# Tuning a nanobody against an EfeO-type cupredoxin-like protein

The target was an EfeO-type cupredoxin-like domain-containing protein from Ascidiaceihabitans. The site lay mostly on its β-strands and adjoining loops, where leucine and phenylalanine side chains sat among small and polar residues.

Target sequence: MLRKIACLAAVAGAFISTPTYAAEHNILVLPTAYFPQTSYVSAGDTLEFANSSLETITVTSVDGEWTTGPLGPEQSATIVVTAGMSRDFIHEGVTDENGDPAVTGIIEFGSAPLK

Starting nanobody (VHH, 117 residues): QVQLQESGGGLVQAGGSLRLSCAASGSTFDFYFMGWYRQAPGKQRELVAVIGDEETEYADSVKGRFTISRDNAKNTVYLQMDSLRPEDTAVYYCNAFPSSSTSQYYWGQGTQVTVSS

Computed backbone of the complex, before any changes:
Amino acid sequence: MLRKIACLAAVAGAFISTPTYAAEHNILVLPTAYFPQTSYVSAGDTLEFANSSLETITVTSVDGEWTTGPLGPEQSATIVVTAGMSRDFIHEGVTDENGDPAVTGIIEFGSAPLK
Amino acid sequence: QVQLQESGGGLVQAGGSLRLSCAASGSTFDFYFMGWYRQAPGKQRELVAVIGDEETEYADSVKGRFTISRDNAKNTVYLQMDSLRPEDTAVYYCNAFPSSSTSQYYWGQGTQVTVSS
């Protein structure tokens, strides 16, 4: 009498065609943090860094491979994700009392962890 | 597109509390990053708090006194402001920052908070 919904045999048509998979990721540049701190990406994606502080902040990879250049308040810049790019980034020139980068962010290739 | 409407501002005595609301509409309320900013007379707009999926960040000046939260069923983001001080007097703006590519900040019109001593 009771019937479970057993008709979940949906046919996924993903093999028929694929739209572009390039995703765009937004990263807020805050005075003391990146929000989110970790962005999960694929090569060909873009990262948009948007400065949400009152100061000019430059986002740069730890090794200097890529940079947004200086971003004034409410300015943004886009970085294209490449497969071999440096994945750790910092507020340029902002260090803690030990001389280490005070504000860090991370790029991870792949999907965000499931809960 | 996202449309934002703030409410809940007003006049309050120092040490008091207010709760600001920001109703979002126009797109799904799976909102991206939303935040509260404030601008005091003669000063530039500054961050107060930001909320994402499970993350929050606060300006140092409000940590421990202000709490940002959201209610997806009501498409509303809140700022609970406790232990208010005269220096919290400002116009408070809600904003939204979408996770998609071409978006810019969406700003509300602001709500005035005045804290009397």

All structures and outcomes here were computed rather than measured, so experiments might disagree. Numbering runs sequentially along each chain and follows no antibody scheme.

In the starting model, binder Phe33 in CDR1 rested on target Leu28, Phe35 and Pro36, while Val50, Glu55 and Glu57 of CDR2 gathered around the same Phe35. From CDR3, Phe97 lay against target Asn26 and Ala50, and Tyr105 against target Leu28. In the framework, Tyr37 hydrogen-bonded to target Ser52, Gln44 met target Leu54, and Leu47 met target Leu30. Each trial mutated the best nanobody so far, called the current lead.

## 1. Glu57→Leu

Under the Glu57→Leu mutation, interaction with the target was predicted to be favoured. The CDR2 glutamate had lain against target Leu30 and Phe35. Leucine kept only the Phe35 contact, and elsewhere binder Tyr105 reached target Ser52. A carboxylate is costly to shield from water, so a nonpolar side chain probably suited this greasy patch better. The variant became the current lead.

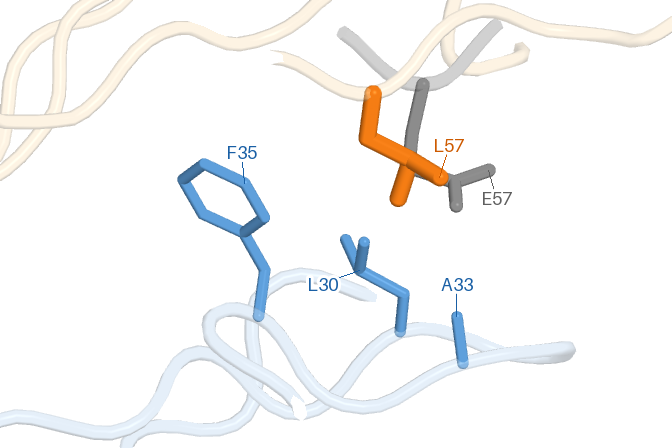
Glu57→Leu beside target Leu30, Ala33 and Phe35, with the old side chain in gray, the new one in orange and target residues in blue. Dashes in these pictures mark polar contacts in a single prediction; a bond that most other predictions lack is treated as absent in the text.

## 2. Gly52→Lys/Asp53→Gln

Grafting Gly52→Lys/Asp53→Gln onto the current lead left its predicted grip about the same. In CDR2, Gly52 had only grazed target Phe35, whereas lysine settled against it. Neither aspartate nor glutamine at binder position 53 made lasting contact. The added packing brought no evident benefit, and the pair was not kept.

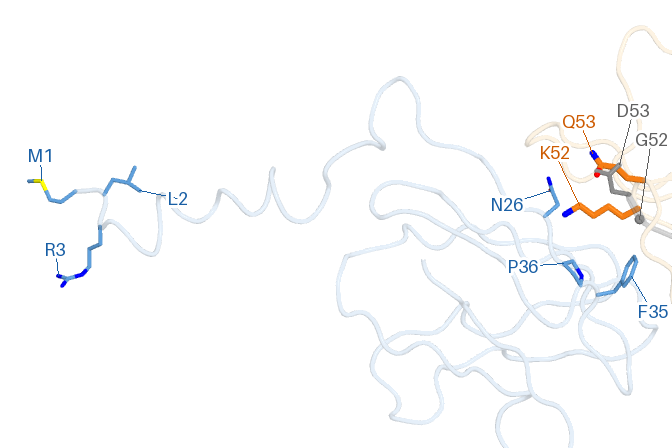
Gly52→Lys/Asp53→Gln, shown with target residues including Asn26, Phe35 and Pro36.

## 3. Thr56→Pro

With Thr56→Pro in place, the binder roughly matched the current lead in predicted binding. Both residues merely brushed target Phe35. Nearby in CDR2, Glu54 gained contact with target Pro36 while Glu55 lost target Phe35. The loop seemed to accommodate proline's rigid backbone by trading contacts, and the lead kept threonine.

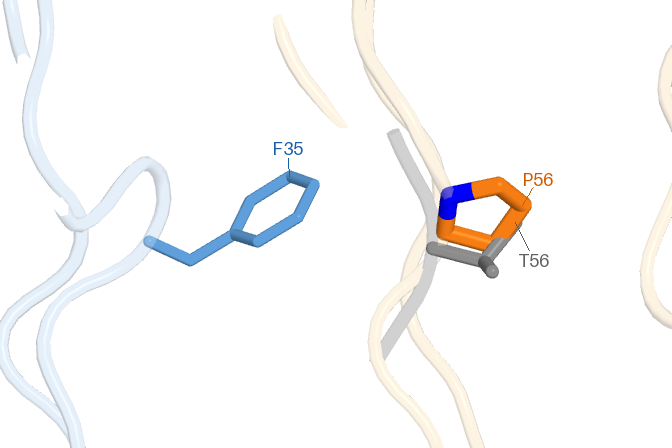
Thr56→Pro next to target Phe35.

## 4. Phe33→Trp/Asp53→Trp

Phe33→Trp/Asp53→Trp, in CDR1 and CDR2, was predicted to disfavour binding. In the current lead, Phe33 touched target Asn26, Leu28, Phe35 and Pro36. Tryptophan retained only Leu28 and Phe35, while binder position 53 still had no stable partner. The pose shifted, and binder Tyr105 came away from target Leu28. The indole may have been too bulky for position 33, though neither mutation was tested alone. Both were dropped.

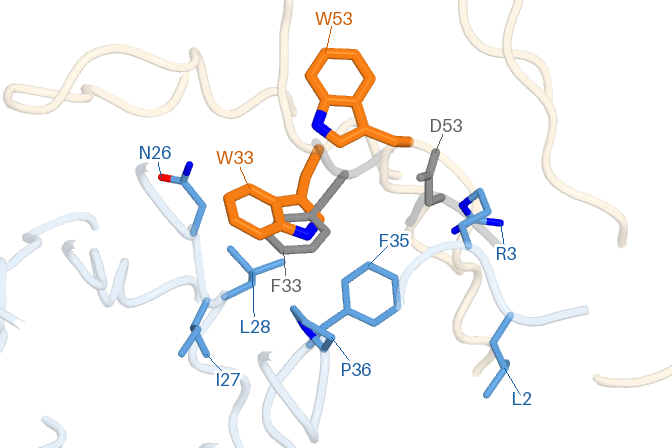
Phe33→Trp/Asp53→Trp, shown with target residues including Asn26, Leu28, Phe35 and Pro36.

## 5. Phe33→Asp/Ser103→Arg

For the Phe33→Asp/Ser103→Arg variant, the modelled interaction was less favourable. Binder Phe33 had covered the patch around target Leu28 and Phe35, and Ser103 in CDR3 had hydrogen-bonded to target Glu48. The variant could not be placed reliably on the target, so its contacts were unknown. Putting a charge where a ring had met nonpolar surface was a plausible cause, but the arginine could also have contributed. The lead was unchanged.

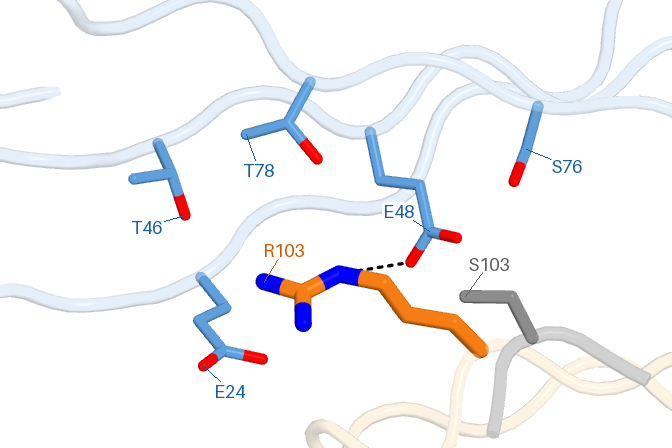
Ser103→Arg, shown with target residues including Glu24, Glu48 and Ser76.

## 6. Phe33→Leu/Gly52→Pro

Adding Phe33→Leu/Gly52→Pro to the current lead greatly loosened its predicted grip. No trustworthy pose emerged, so any explanation rested on the old contacts. Leucine lacks the flat face that binder Phe33 had spread over target Asn26, Leu28, Phe35 and Pro36. Proline, replacing a flexible glycine at the edge of target Phe35, might also have distorted CDR2. Neither mutation was carried forward.

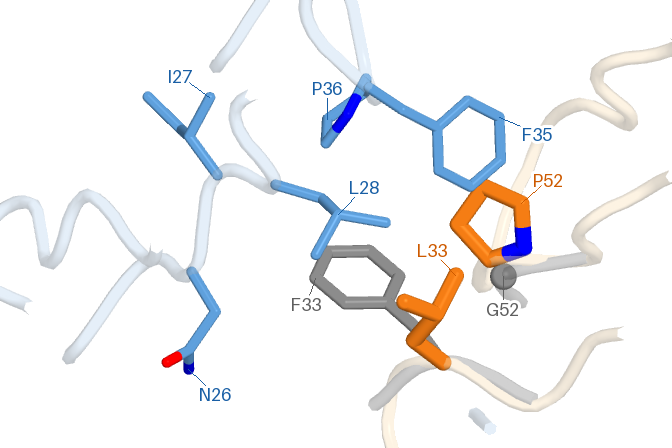
Phe33→Leu/Gly52→Pro laid onto the earlier design's pose, with target Asn26, Ile27, Leu28, Phe35 and Pro36.

## 7. Ile51→Phe

Carrying Ile51→Phe, the binder was predicted to underperform the current lead. This CDR2 residue hardly reached target Phe35 before or after, yet the pose moved. Binder Ser103 lost its hydrogen bond to target Glu48, and binder Tyr105 left target Leu28 and Ser52. The effect therefore looked indirect, with a change in one loop unsettling another in this particular design. Isoleucine stayed.

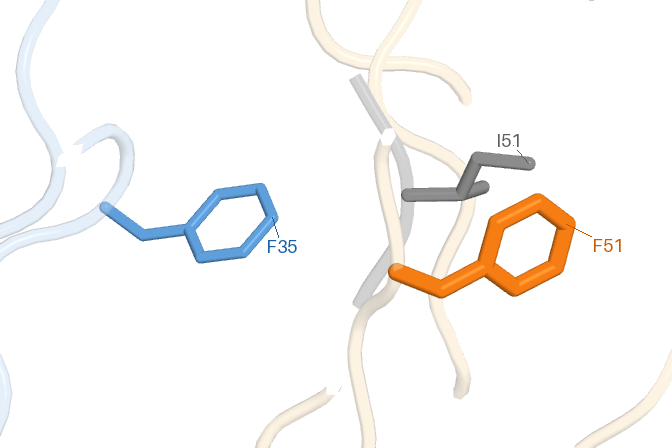
Ile51→Phe, shown with target Phe35.

## 8. Phe31→Trp/Leu57→Ser

Phe31→Trp/Leu57→Ser within the binding loops disfavoured binding in the model. Position 31 in CDR1 made no persistent contact with either ring. Serine at binder position 57 still touched target Phe35, so the contacts alone did not explain the decline. Serine offers much less nonpolar surface than leucine, which may have mattered, although an indirect effect of the tryptophan remained possible. The pair was set aside.

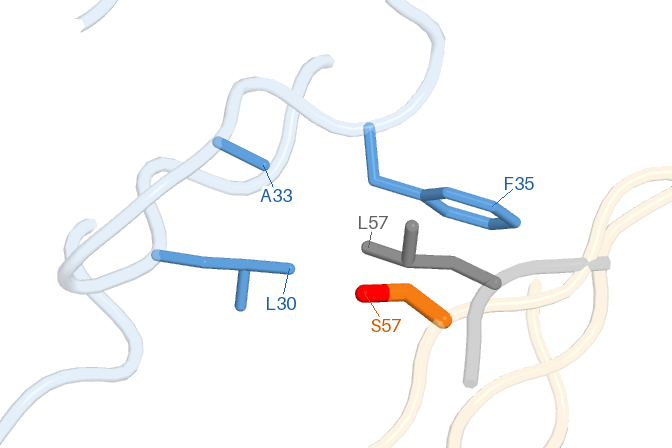
Leu57→Ser beside target Leu30, Ala33 and Phe35.

## 9. Thr56→Ala/Tyr105→Phe

Under Thr56→Ala/Tyr105→Phe, interaction with the target was predicted to be strongly favoured. Binder position 56 remained at the fringe of target Phe35. In CDR3, Tyr105 had lain on target Leu28, Ala50 and Ser52 and hydrogen-bonded to the Ala50 backbone. Phenylalanine gave up that bond, kept the packing and also reached target Asn51 and Glu74.

A partly buried hydroxyl must repay the cost of leaving water, and removing it may have let the ring sit more comfortably. The contacts pointed toward position 105, but the two mutations were not separated. Both entered the current lead.

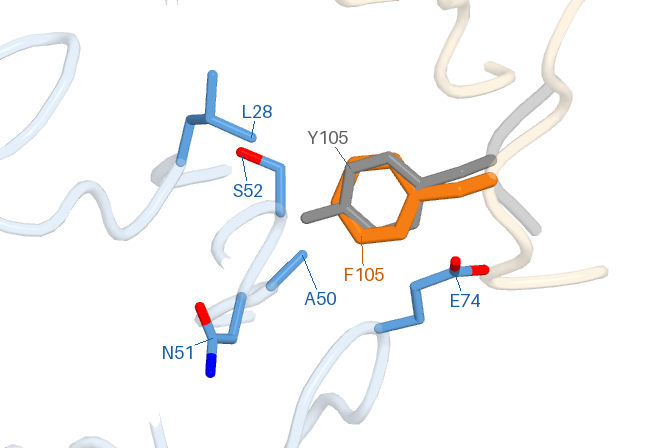
Tyr105→Phe among target Leu28, Ala50, Asn51, Ser52 and Glu74.

## 10. Leu57→Tyr/Ser103→Tyr

Grafting Leu57→Tyr/Ser103→Tyr onto the current lead sharply weakened its modelled hold. Binder Tyr57 extended from target Phe35 to Leu30 and Ala33 and hydrogen-bonded to target Thr32. Binder Tyr103 replaced serine's hydrogen bond to target Glu48 with one to Glu24, and leaned on both glutamates. Binder Tyr37 also gained a bond to the target Ser52 backbone.

Against these gains, binder Phe33 lost target Ile27 and Pro36, and framework Arg45 lost target Leu54. The larger side chains may have made their new contacts at the expense of the overall fit. Neither was kept.

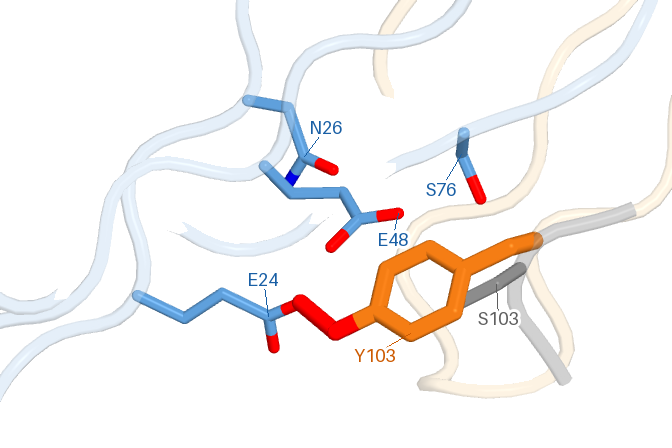
Ser103→Tyr with target Glu24, Asn26, Glu48 and Ser76.

## 11. Leu57→Lys/Phe105→Leu

With Leu57→Lys/Phe105→Leu in place, predicted binding fell far short of the current lead. Lysine touched target Ala33 as well as Phe35, bringing a charge to nonpolar surface. Leucine at binder position 105 held target Ser52 and Glu74 but no longer reached Leu28, Ala50 or Asn51. Binder Leu47 also lost target Leu30, while binder Ser103 gained a hydrogen bond to target Ser76. Either the charge or the missing ring could have been responsible, and the lead stood.

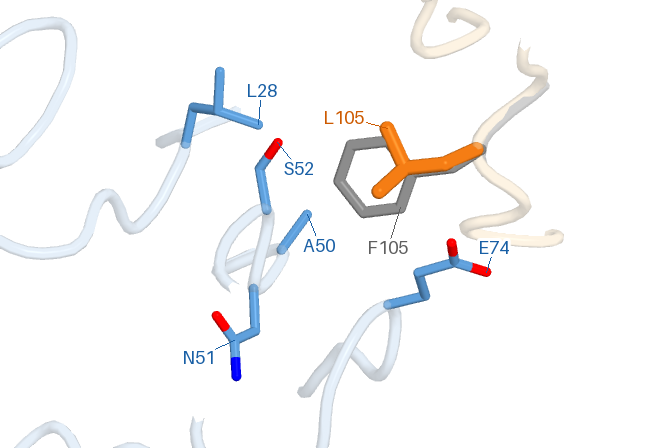
Phe105→Leu among target Leu28, Ala50, Asn51, Ser52 and Glu74.

## 12. Ala56→Ser

Ala56→Ser within CDR2 had an essentially neutral influence on predicted binding. Serine, like alanine, only skimmed target Phe35. Together with the earlier proline result, this suggested that the interface asked little of this side chain. Alanine was retained.

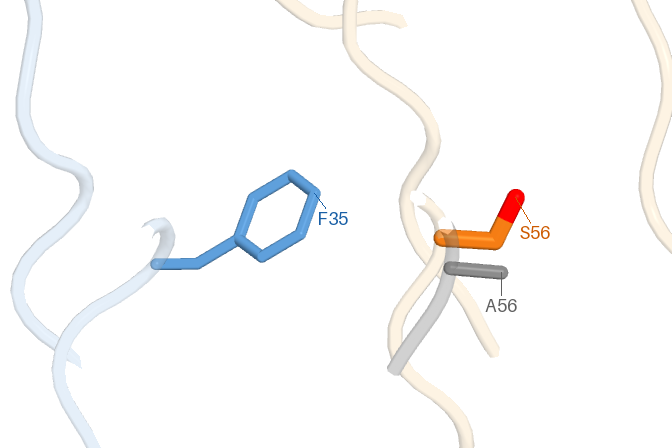
Ala56→Ser next to target Phe35.

## 13. Phe97→Glu/Phe105→Tyr

In the Phe97→Glu/Phe105→Tyr variant, the computed interaction was strongly disfavoured. Phe97 in CDR3 had rested on target Asn26, Glu48 and Ala50. Glutamate lost that packing and sat close to target Glu48, where the like charges probably repelled. The restored tyrosine at binder position 105 touched only target Ala50, and binder Phe33 lost target Ile27. Both mutations plausibly contributed, and both were discarded.

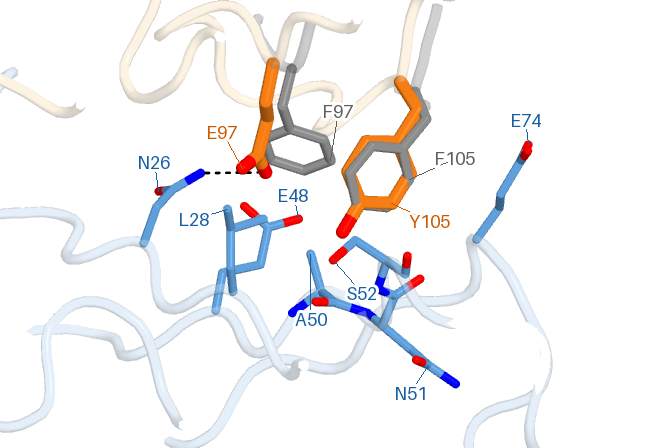
Phe97→Glu/Phe105→Tyr with target residues including Asn26, Leu28, Glu48 and Ala50.

## 14. Ser103→Thr/Phe105→Trp

Introducing Ser103→Thr/Phe105→Trp loosened the current lead's predicted grip by a wide margin. Threonine touched and hydrogen-bonded to target Ser76, abandoning serine's bond to target Glu48. Tryptophan kept most of phenylalanine's partners but lost target Asn51. These modest contact changes did not fully explain so large a drop, though an oversized ring or the loss of a charged hydrogen-bond partner might have played a part. The pair was not adopted.

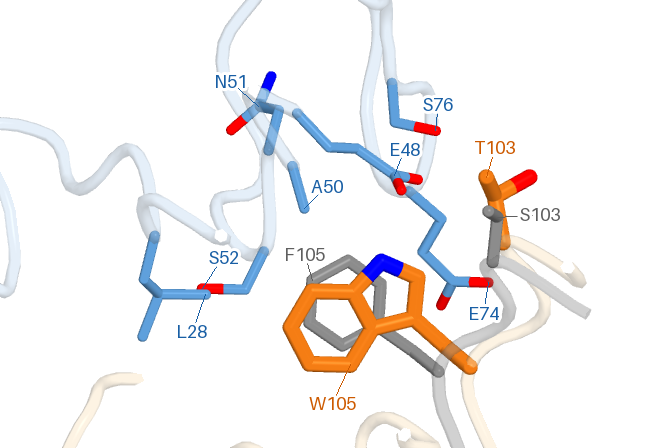
Ser103→Thr/Phe105→Trp with target residues including Glu48, Asn51, Glu74 and Ser76.

## 15. Phe33→Val/Ile51→His

With Phe33→Val/Ile51→His, the binder was expected to underperform the current lead. Binder Phe33 had spanned target Asn26, Ile27, Leu28, Phe35 and Pro36, whereas valine reached only Phe35. Histidine, like isoleucine, made only glancing contact with that residue. Binder Tyr32 gained hydrogen bonds to the backbone of target Asn26 and Phe35, apparently too little to offset the lost packing or any cost of the histidine. The lead stayed as it was.

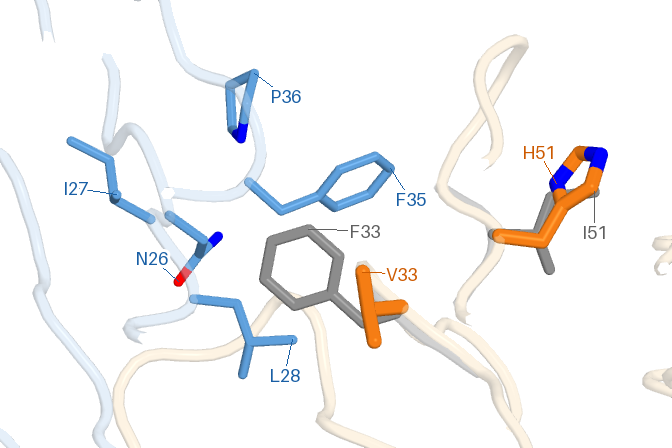
Phe33→Val/Ile51→His with target Asn26, Ile27, Leu28, Phe35 and Pro36.

## 16. Glu55→Asp/Ser99→Gly

Glu55→Asp/Ser99→Gly, in CDR2 and CDR3, was predicted to favour binding. Aspartate stayed against target Phe35, as glutamate had. Binder Ser99 had lacked a regular partner, and glycine only lightly touched target Glu24, Asn26 and Glu48.

The larger change was next door, where binder Ser100 now hydrogen-bonded through its backbone to target Glu24 and Glu48, and through its side chain to Glu24. Binder Phe33 meanwhile lost target Pro36. Glycine may have let CDR3 turn its backbone NH groups toward the carboxylates, although its effect was not isolated from the aspartate's. Both mutations joined the current lead.

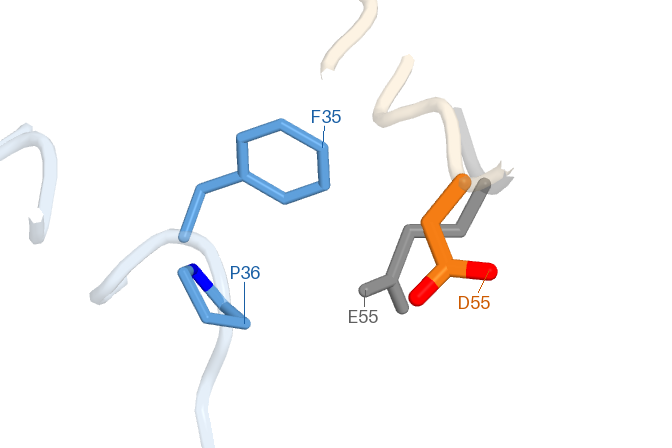
Glu55→Asp beside target Phe35 and Pro36.

## 17. Phe97→Met

Under Phe97→Met, interaction with the target was predicted to be disfavoured. The ring had contacted target Glu48 and Ala50, and methionine kept only Ala50. Binder Ser100 traded its backbone bonds to target Glu24 and Glu48 for one to Asn26, and binder Tyr37 stopped packing against target Ser52. Hydrophobicity alone seemed insufficient here, perhaps because the rigid ring also braced CDR3. Phenylalanine stayed.

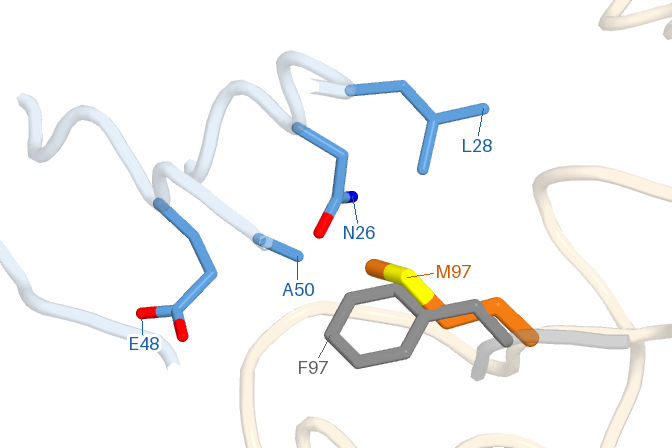
Phe97→Met with target Asn26, Leu28, Glu48 and Ala50.

## 18. Ile51→Tyr

Grafting Ile51→Tyr onto the current lead left its modelled grip essentially unchanged. Both side chains scarcely met target Phe35. Since tyrosine was tolerated, bulk alone could not account for the earlier setback with phenylalanine. The hydroxyl or the intervening mutations might have made the difference, but the contacts did not show which. The lead kept isoleucine.

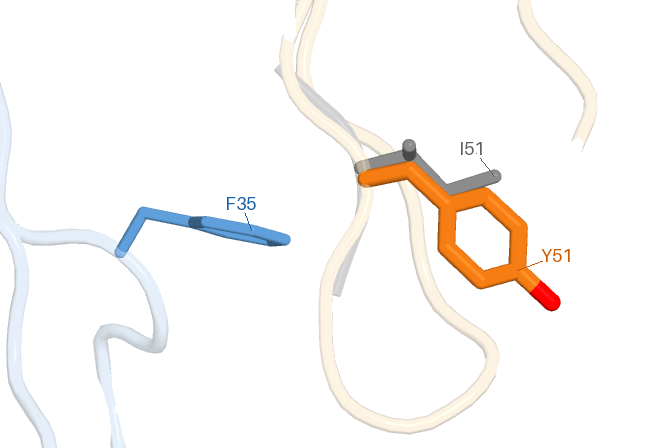
Ile51→Tyr, shown with target Phe35.

## The final design

The best design overall came from trial 16 and carried Glu55→Asp/Thr56→Ala/Glu57→Leu/Ser99→Gly/Tyr105→Phe. It was predicted to bind far better than the starting nanobody, and its interface was modelled with confidence.

Final sequence: QVQLQESGGGLVQAGGSLRLSCAASGSTFDFYFMGWYRQAPGKQRELVAVIGDEDALYADSVKGRFTISRDNAKNTVYLQMDSLRPEDTAVYYCNAFPGSSTSQFYWGQGTQVTVSS

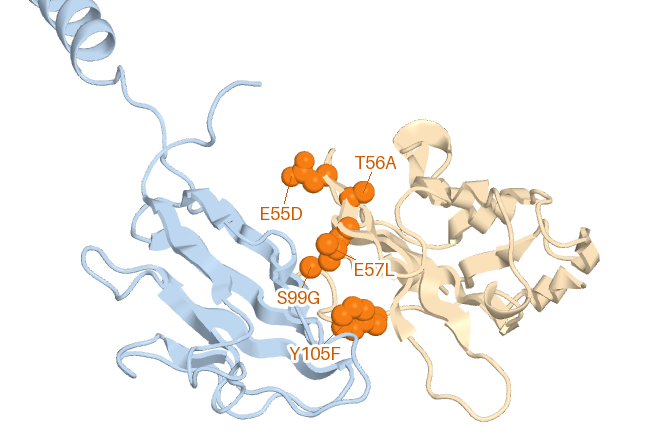
The whole final complex, with the target in pale blue, the binder in pale orange and side chains that differ from the start as orange spheres.

## What this target wants from a binder

The predictions favoured phenylalanine at binder positions 33, 97 and 105. Phe33 covered target Asn26, Ile27, Leu28 and Phe35, Phe97 lay on target Glu48 and Ala50, and Phe105 stretched from target Leu28 across Ala50, Asn51 and Ser52 to Glu74. Every variant that replaced one of these rings fared worse, although only Phe97→Met did so without a second mutation.

Around that core, the models preferred a medium-sized nonpolar residue, leucine, at binder position 57 against target Phe35, with Val50 and Asp55 alongside. Facing target Glu24 and Glu48, they favoured small CDR3 residues: a flexible Gly99 beside the hydrogen-bond donors Ser100 and Ser103. The unmutated framework completed the interface, with Tyr37 on target Ser52, Gln44 and Arg45 on target Leu54, Leu47 on target Leu30, and Trp107 on target Glu74. Binder position 56 was tolerant, while position 51 gave mixed results.

The predictions argued against charges facing the Leu28, Leu30 and Phe35 patch of the target, an acid at binder position 97 beside target Glu48, and either larger or smaller replacements for the core rings. They favoured preserving the fit of those rings over adding contacts with bulkier side chains.